Editing a minibinder against a Bacillaceae immunity protein

The starting design is a 78-residue minibinder that lays a helix, two strands and a loop against a contact-dependent growth inhibition system immunity protein from Bacillaceae, possibly a single domain of it. Every structure and binding outcome here comes from computation, not experiment.

Target: MKSKSFDDLENFLTAHFHQDIVSPDEELKEFVNSVSEKRILLIANEIIYFLAENISNEEKDYFIEECCELYFPSLGVTPIQWLENVAQKLENAIQREN

Starting design: MELVEEFSFEEEDAVVYAYVYRDGDDYSYRILVRVGDDYEEKSFYFPSDADSLRYTRRIAFYAALHYLRKAVRRLREQ

Computed backbone of the complex, before any changes:
Amino acid sequence: MKSKSFDDLENFLTAHFHQDIVSPDEELKEFVNSVSEKRILLIANEIIYFLAENISNEEKDYFIEECCELYFPSLGVTPIQWLENVAQKLENAIQREN
Amino acid sequence: MELVEEFSFEEEDAVVYAYVYRDGDDYSYRILVRVGDDYEEKSFYFPSDADSLRYTRRIAFYAALHYLRKAVRRLREQ
Repeated sequence: MKSKSFDDLENFLTAHFHQDIVSPDEELKEFVNSVSEKRILLIANEIIYFLAENISNEEKDYFIEECCELYFPSLGVTPIQWLENVAQKLENAIQREN
Repeated sequence: MELVEEFSFEEEDAVVYAYVYRDGDDYSYRILVRVGDDYEEKSFYFPSDADSLRYTRRIAFYAALHYLRKAVRRLREQ
């Protein structure tokens, strides 16, 4: 019952990182090219706020793993590390389009 | 706002409906989850912030599958 104020983040993860994707990087590229800058910023901010939430790293990892159809050990990162990389890529995409 | 597509998925006692809307140059979707005999109902609404029906339909599709799997898991844990 910590709030599910992260509905937009859950939706983003479930809709884009499913078992039928070619790769996470290709899916992120499609997202950035399909939606407005406003949506990219909203998701990047949601990630930042989620990662700053005062809950354990285990709880954060669980949330990310529940939303994604990804096998993080084969990606070489923890779910938190992966999501940090996603936020960075979204921020980079915003700055290039200025 | 105009409903332009709808579809659903069903497994065990869970049903998820997806509704795709167009409003001017933007699309959005709604996910409605019904679980169990009492039909507990939860509704989620998401703008896609995209001008593409194909993109919006695709994200609604996978979002709906996620909520269905989540609902079925909860039923099995009862």

On the binder's helix, Tyr55, Ile59 and Tyr62 surround target Ala15 and His16, while Arg58, Arg69, Lys70 and Arg73 form salt bridges with target glutamates. From the strands, Tyr29 and Phe46 meet target Asn11. In the loop, Asp49 bonds backbone to backbone with target Ser36, and Ala50 rests on target Val35. Each round edits the best binder so far, called the parent.

Q: In round 1, is the variant with Tyr45Phe, Ala50Ser, Ile59Leu and Phe61Tyr predicted to bind worse than the parent?

A: No, they are comparable, so the parent stays. Ser50 trades contact with target Val35 for a hydrogen bond to the target's Ser34 backbone. Leu59 keeps isoleucine's partners, and positions 45 and 61 make no lasting contact.

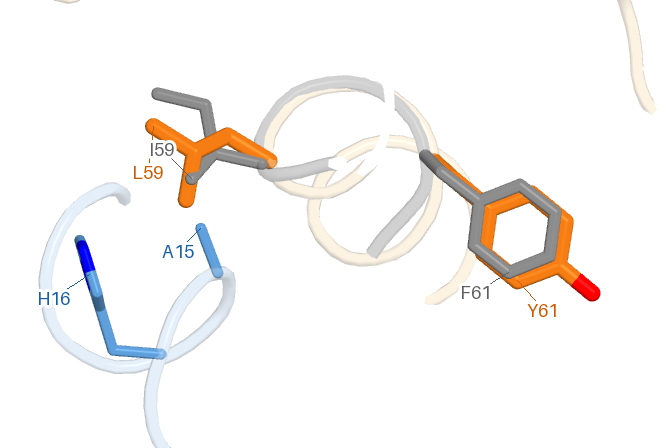
Ile59Leu and Phe61Tyr are shown with target Ala15 and His16, with old side chains gray, new ones orange and target residues blue. These views use one predicted model apiece and draw its polar contacts as dashes; the text goes by what most predictions agree on, which may be fewer bonds.

Q: In round 2, is Lys70Tyr predicted to improve on the parent?

A: No, it is roughly equal and is set aside. The salt bridge to target Glu10 goes, and tyrosine only grazes target Glu66. New hydrogen bonds from binder His66 to target Glu66 and Glu69 may compensate.

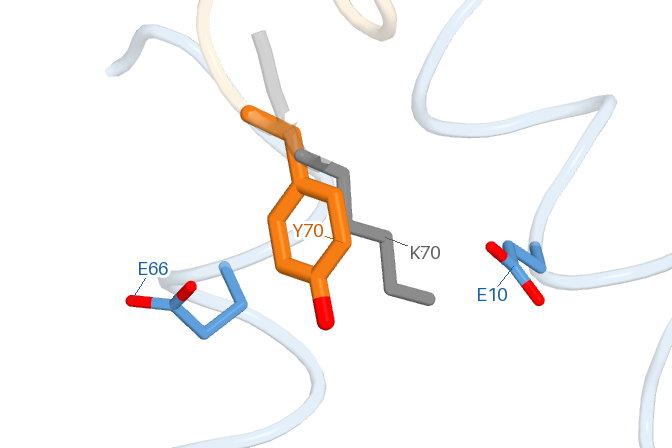
Lys70Tyr is shown with target Glu10 and Glu66.

Q: Can round 3 bring in Tyr29Gln, Pro47Tyr, Tyr55Leu and Tyr67Asn without losing predicted binding?

A: No, predicted binding drops sharply, and no reliable pose emerges. The replaced tyrosines supply hydrogen bonds to target Asn11 and His16 and contact with target Glu10. Losing them may matter, but no single edit can be blamed.

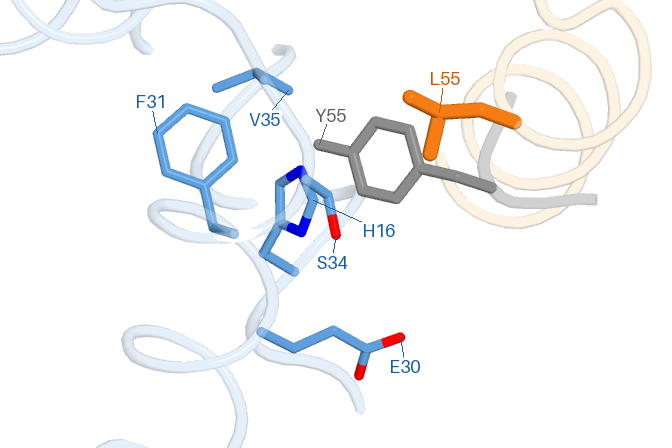
Tyr55Leu is shown with target His16, Glu30, Phe31, Ser34 and Val35.

Q: How does Phe46Arg, in round 4, compare with the parent in predicted affinity?

A: It falls short. Arginine keeps contact with target Asp7 and Asn11 and forms salt bridges with target Asp7 and Asp8. However, binder Tyr62 and Lys70 lose their bonds to target Asp20 and Glu10, so the local gain seems to cost the helix some grip.

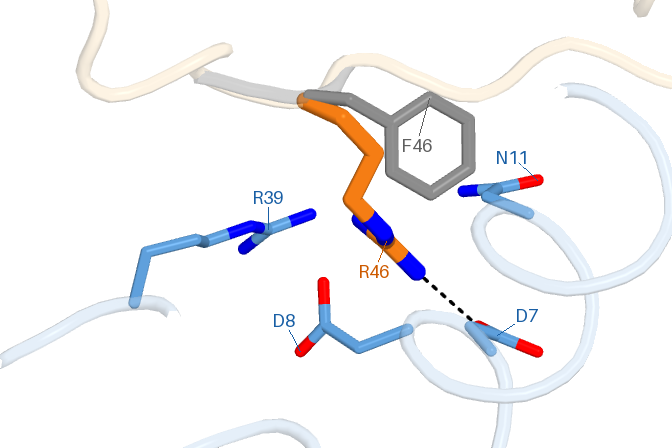
Phe46Arg is shown with target Asp7, Asp8, Asn11 and Arg39.

Q: In round 5, do Phe46Thr, Ser48Asp, Ile59Met and Ala63Phe make predicted binding worse?

A: Yes, it is worse, and the binder cannot be placed with confidence. Threonine removes the ring beside target Asn11, while Phe63 may crowd target Thr14 and Ala15. Neither effect is isolated here.

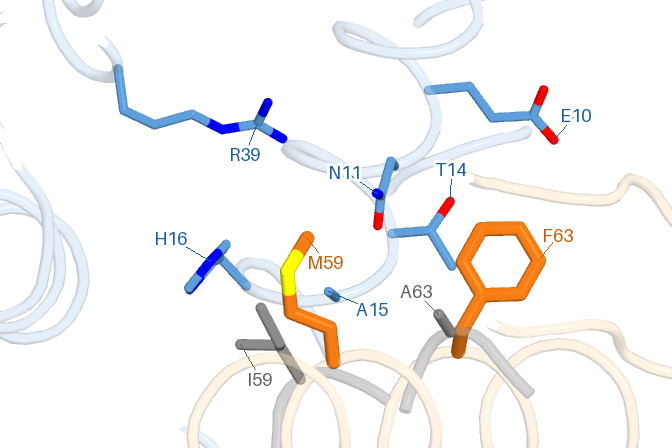
Ile59Met and Ala63Phe are shown with target residues including Asn11, Thr14, Ala15 and His16.

Q: Is Ile59Leu alone, in round 6 or 7, best considered after Ala50Tyr, and is Ala50Tyr, the sole edit of round 6, a predicted improvement?

A: No improvement is predicted: Ala50Tyr is a step backward. Tyrosine touches target Val35 as alanine does. Hydrogen bonds appear elsewhere, but binder Arg58 and Lys70 lose salt bridges to target Glu27 and Glu10, suggesting that the bulky ring shifts the binder.

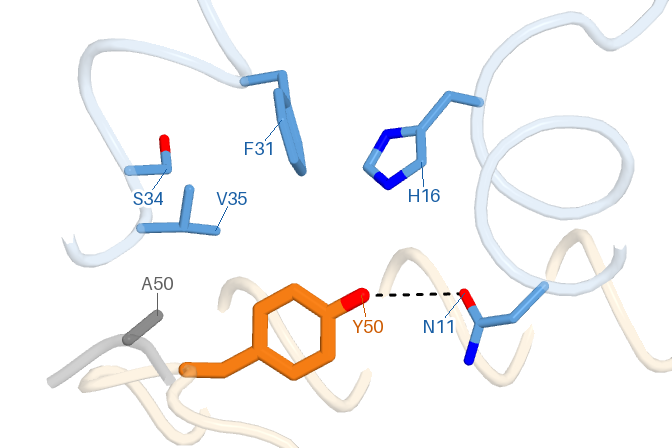
Ala50Tyr is shown with target Asn11, His16, Phe31, Ser34 and Val35.

Q: Can round 7 bring in Ile59Leu alone without losing predicted binding?

A: Yes, binding is expected to improve, and this becomes the parent. Leucine still lies against target Ala15 and His16, and binder Tyr55 gains contact with target Glu30. Leucine branches farther from the backbone and generally suits helices better, which may ease the fit. Its companions in round 1 apparently mask the benefit.

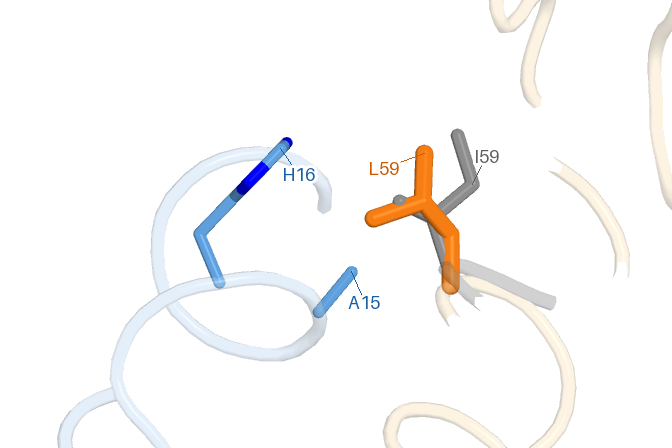
Ile59Leu is shown with target Ala15 and His16.

Q: How does Leu59Lys, in round 8, compare with the parent in predicted affinity?

A: It falls far short. Lysine reaches the same target residues, Ala15 and His16, but the loop's backbone bond to target Ser36 disappears. Burying a charge where a nonpolar side chain fits is probably costly.

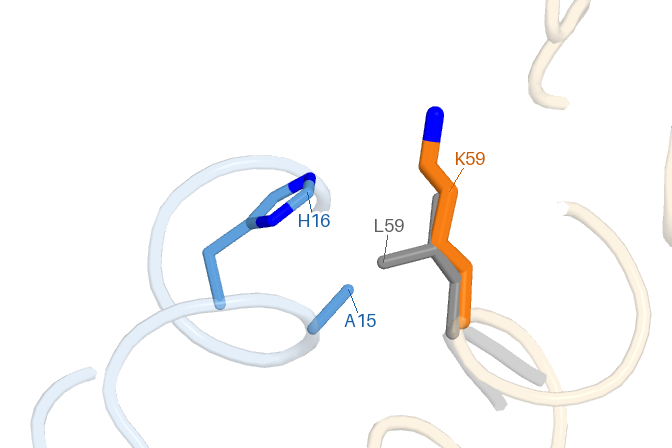
Leu59Lys is shown with target Ala15 and His16.

Q: In round 9, is Ser48Ile predicted to bind worse than the parent?

A: No, they are comparable, and the parent stays. Either side chain merely brushes target Val35, so this position seems to contribute little directly.

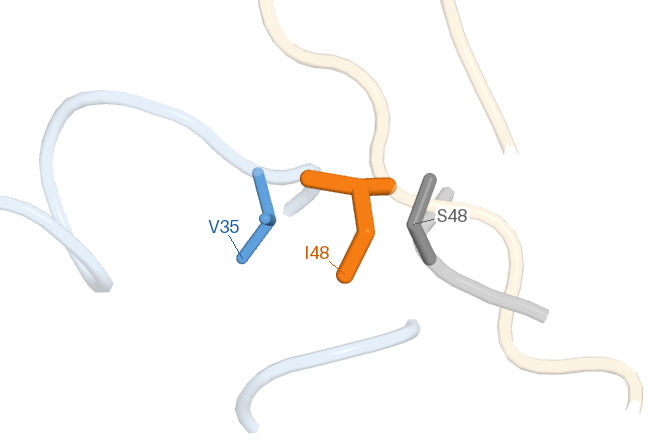
Ser48Ile is shown with target Val35.

Q: In round 10, are Phe9Leu, Ser48Ile, Asp49Gly and Ala50Ser together a predicted improvement?

A: No, the result is roughly equal, and none is kept. Gly49 gives up contact with target Arg39 but retains the bond to target Ser36, which needs no side chain. Ser50 again bonds to target Ser34, while position 9 makes no steady contact.

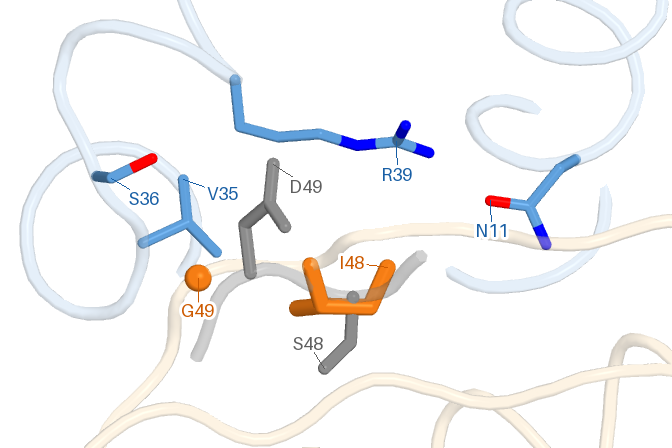
Asp49Gly and Ser48Ile are shown with target Asn11, Val35, Ser36 and Arg39.

Q: Can round 11 bring in Phe46Tyr, Tyr55Phe, Tyr62Gln and Ala63Ile without losing predicted binding?

A: No, predicted binding falls steeply, leaving no trustworthy pose. The parent's Tyr62 lies against target His18 and hydrogen-bonds to target Asp20. Losing that ring or enlarging Ala63 could hurt, but the edits cannot be separated.

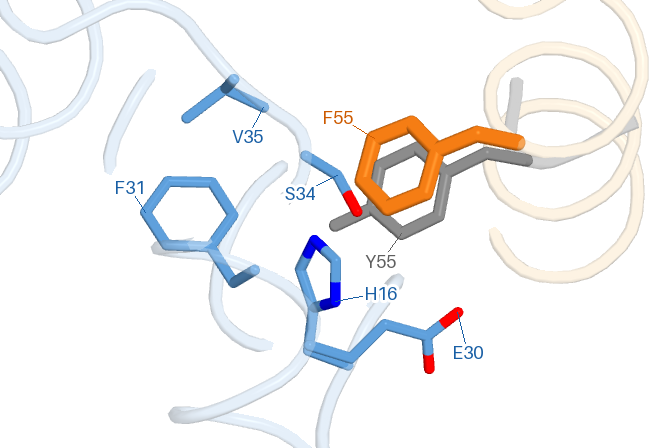
Tyr55Phe is shown with target His16, Glu30, Phe31, Ser34 and Val35.

Q: How does Pro47Asp, in round 12, compare with the parent in predicted affinity?

A: It matches closely and is not kept. Aspartate comes near target Lys38 and Arg39 without forming a salt bridge. Binder Lys42 gains one with target Glu10, perhaps offsetting lost hydrogen bonds to target Asn11 and Ser36.

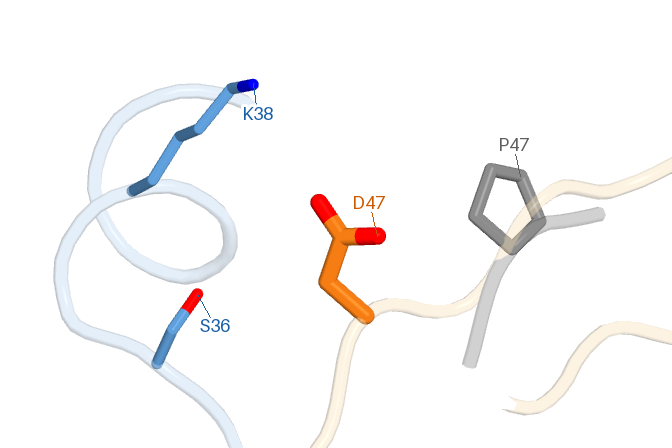
Pro47Asp is shown with target Ser36 and Lys38, with the parent overlaid on the new pose.

Q: In round 13, is Phe46Asn predicted to bind worse than the parent?

A: Yes, worse. The smaller, polar asparagine loses touch with target Asn11, and binder Asp49 lets go of target Ser36 and Arg39. The phenyl ring may help seat both its strand and the following loop.

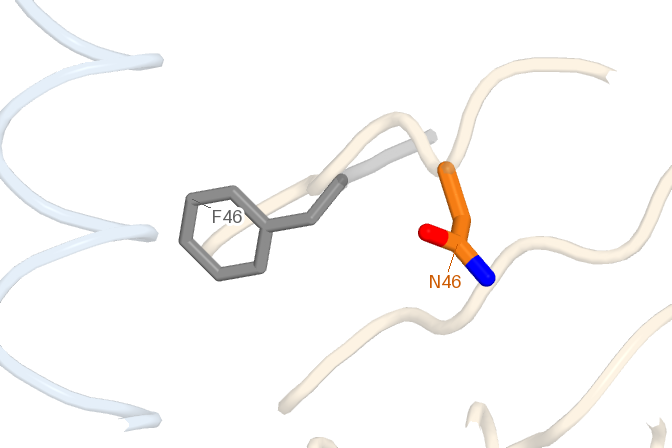
Phe46Asn is shown with the parent overlaid on the new pose and no target residue near enough to draw.

Q: In round 14, are Glu40Asn, Ser48Ile, Asp49Gly and Asp51Thr together a predicted improvement?

A: Yes, and all four enter the parent. Gly49 preserves the backbone bond to target Ser36, and binder Phe44 gains contact with target Asp7. Both also happen in round 10, so the contacts do not explain the gain. Asn40 has no steady partner, and Ile48 and Thr51 only skim the target. Shedding negative charge near an acidic target may help, but no edit earns sole credit.

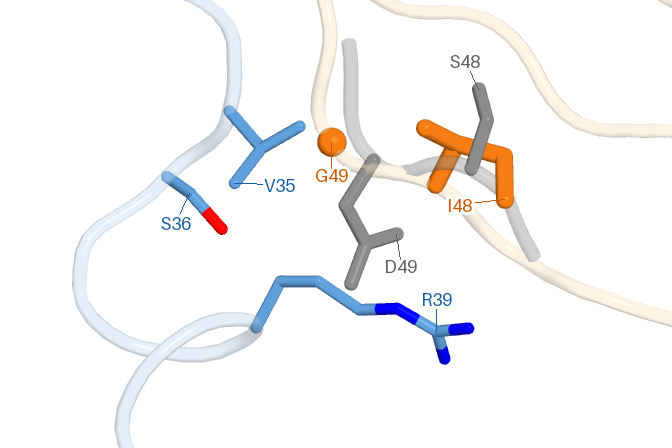
Asp49Gly and Ser48Ile are shown with target Val35, Ser36 and Arg39.

Q: Can round 15 bring in Tyr29Phe, Ile48Ala, Arg58Leu and Arg73Val without losing predicted binding?

A: No, a large drop is predicted, with no dependable pose. The edits remove the hydroxyl that bonds to target Asn11 and the charges that pair with target Glu30 and Glu66. These polar links probably matter, though their individual shares are unknown.

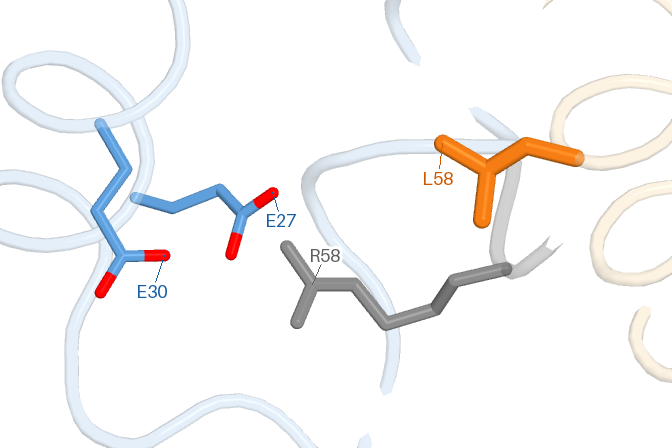
Arg58Leu is shown with target Glu27 and Glu30.

Q: How does Pro47Tyr alone, in round 16, compare with the parent in predicted affinity?

A: It outperforms the parent and replaces it. Proline scarcely reaches target Arg39, whereas tyrosine lies along target Lys38 and Arg39, hydrogen-bonds to target Ser36, and bonds through its backbone to target Arg39. A broad ring seems to suit these long side chains better than aspartate does. The loss in round 3 therefore probably reflects its other edits or its different parent.

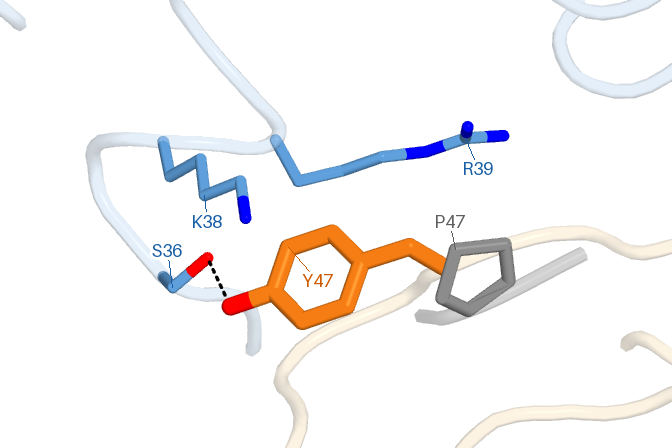
Pro47Tyr is shown with target Ser36, Lys38 and Arg39.

Q: In round 17, is Ala50Lys predicted to bind worse than the parent?

A: Yes, far worse. Close contact with target Val35 fades, and binder Phe44 and Phe46 come away from target Asp7. With tyrosine also unfavorable and serine tolerated in combinations, this site appears to need a small residue.

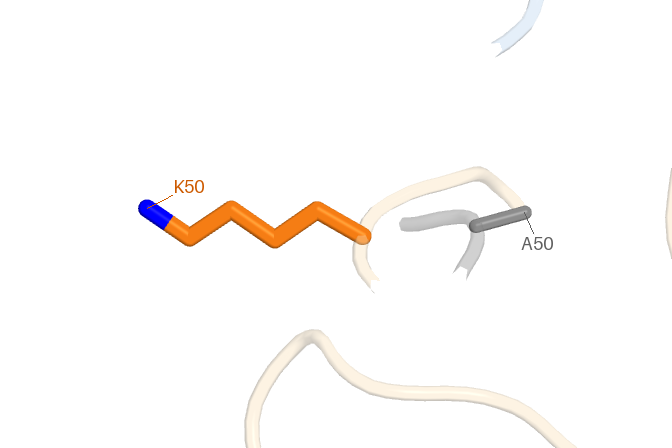
Ala50Lys is shown with the parent overlaid on the new pose and no target residue near enough to draw.

Q: In round 18, is Thr56Val predicted to improve on the parent?

A: No, it is roughly equal, so the parent stays. Neither of these similarly shaped side chains holds a target contact, and added contacts from binder Tyr47 and Ile48 bring no clear benefit.

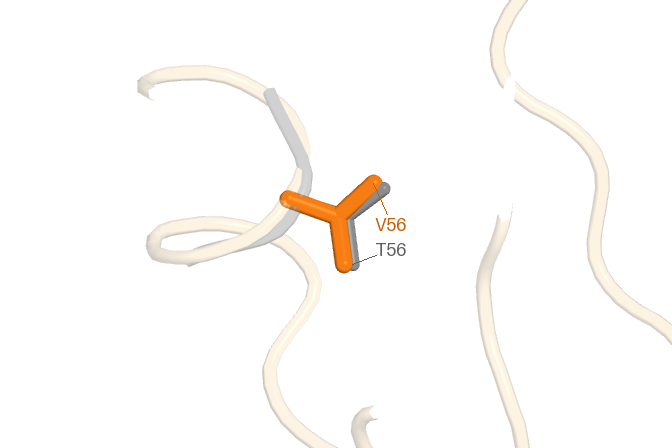
Thr56Val is shown with no target residue near enough to draw.

The best design comes from round 16 and is predicted to bind far better than the start, with a confidently modelled interface. It carries Glu40Asn, Pro47Tyr, Ser48Ile, Asp49Gly, Asp51Thr and Ile59Leu.

Final design: MELVEEFSFEEEDAVVYAYVYRDGDDYSYRILVRVGDDYNEKSFYFYIGATSLRYTRRLAFYAALHYLRKAVRRLREQ

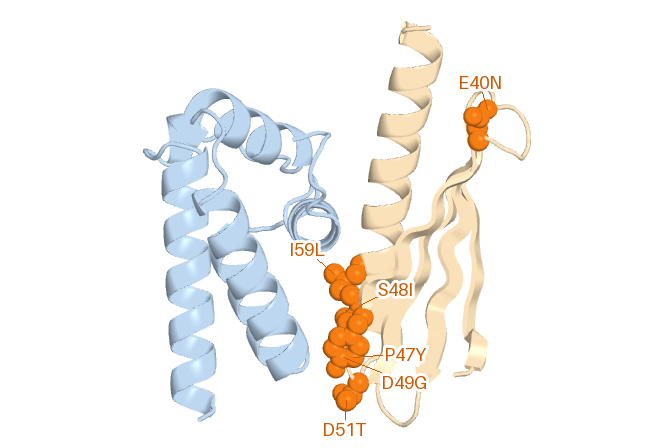
The final complex shows the target in pale blue, the binder in pale orange and the changed side chains as orange spheres.

For this target, the predictions favor a binder with leucine at 59 against target Ala15 and His16, flanked by binder Tyr55 and Tyr62. They favor phenylalanine at 46 beside target Asp7 and Asn11, tyrosine at 47 along target Lys38 and Arg39, and a small residue at 50, while position 49 bonds to target Ser36 through its backbone. Binder Tyr29, His66 and the helix's arginines supply polar links that seem worth keeping, although none is tested alone. Positions 48, 56 and 70 tolerate the single edits tried. The predictions argue against lysine at 59, bulk at 50, arginine or asparagine at 46, and replacing several interface tyrosines or arginines at once.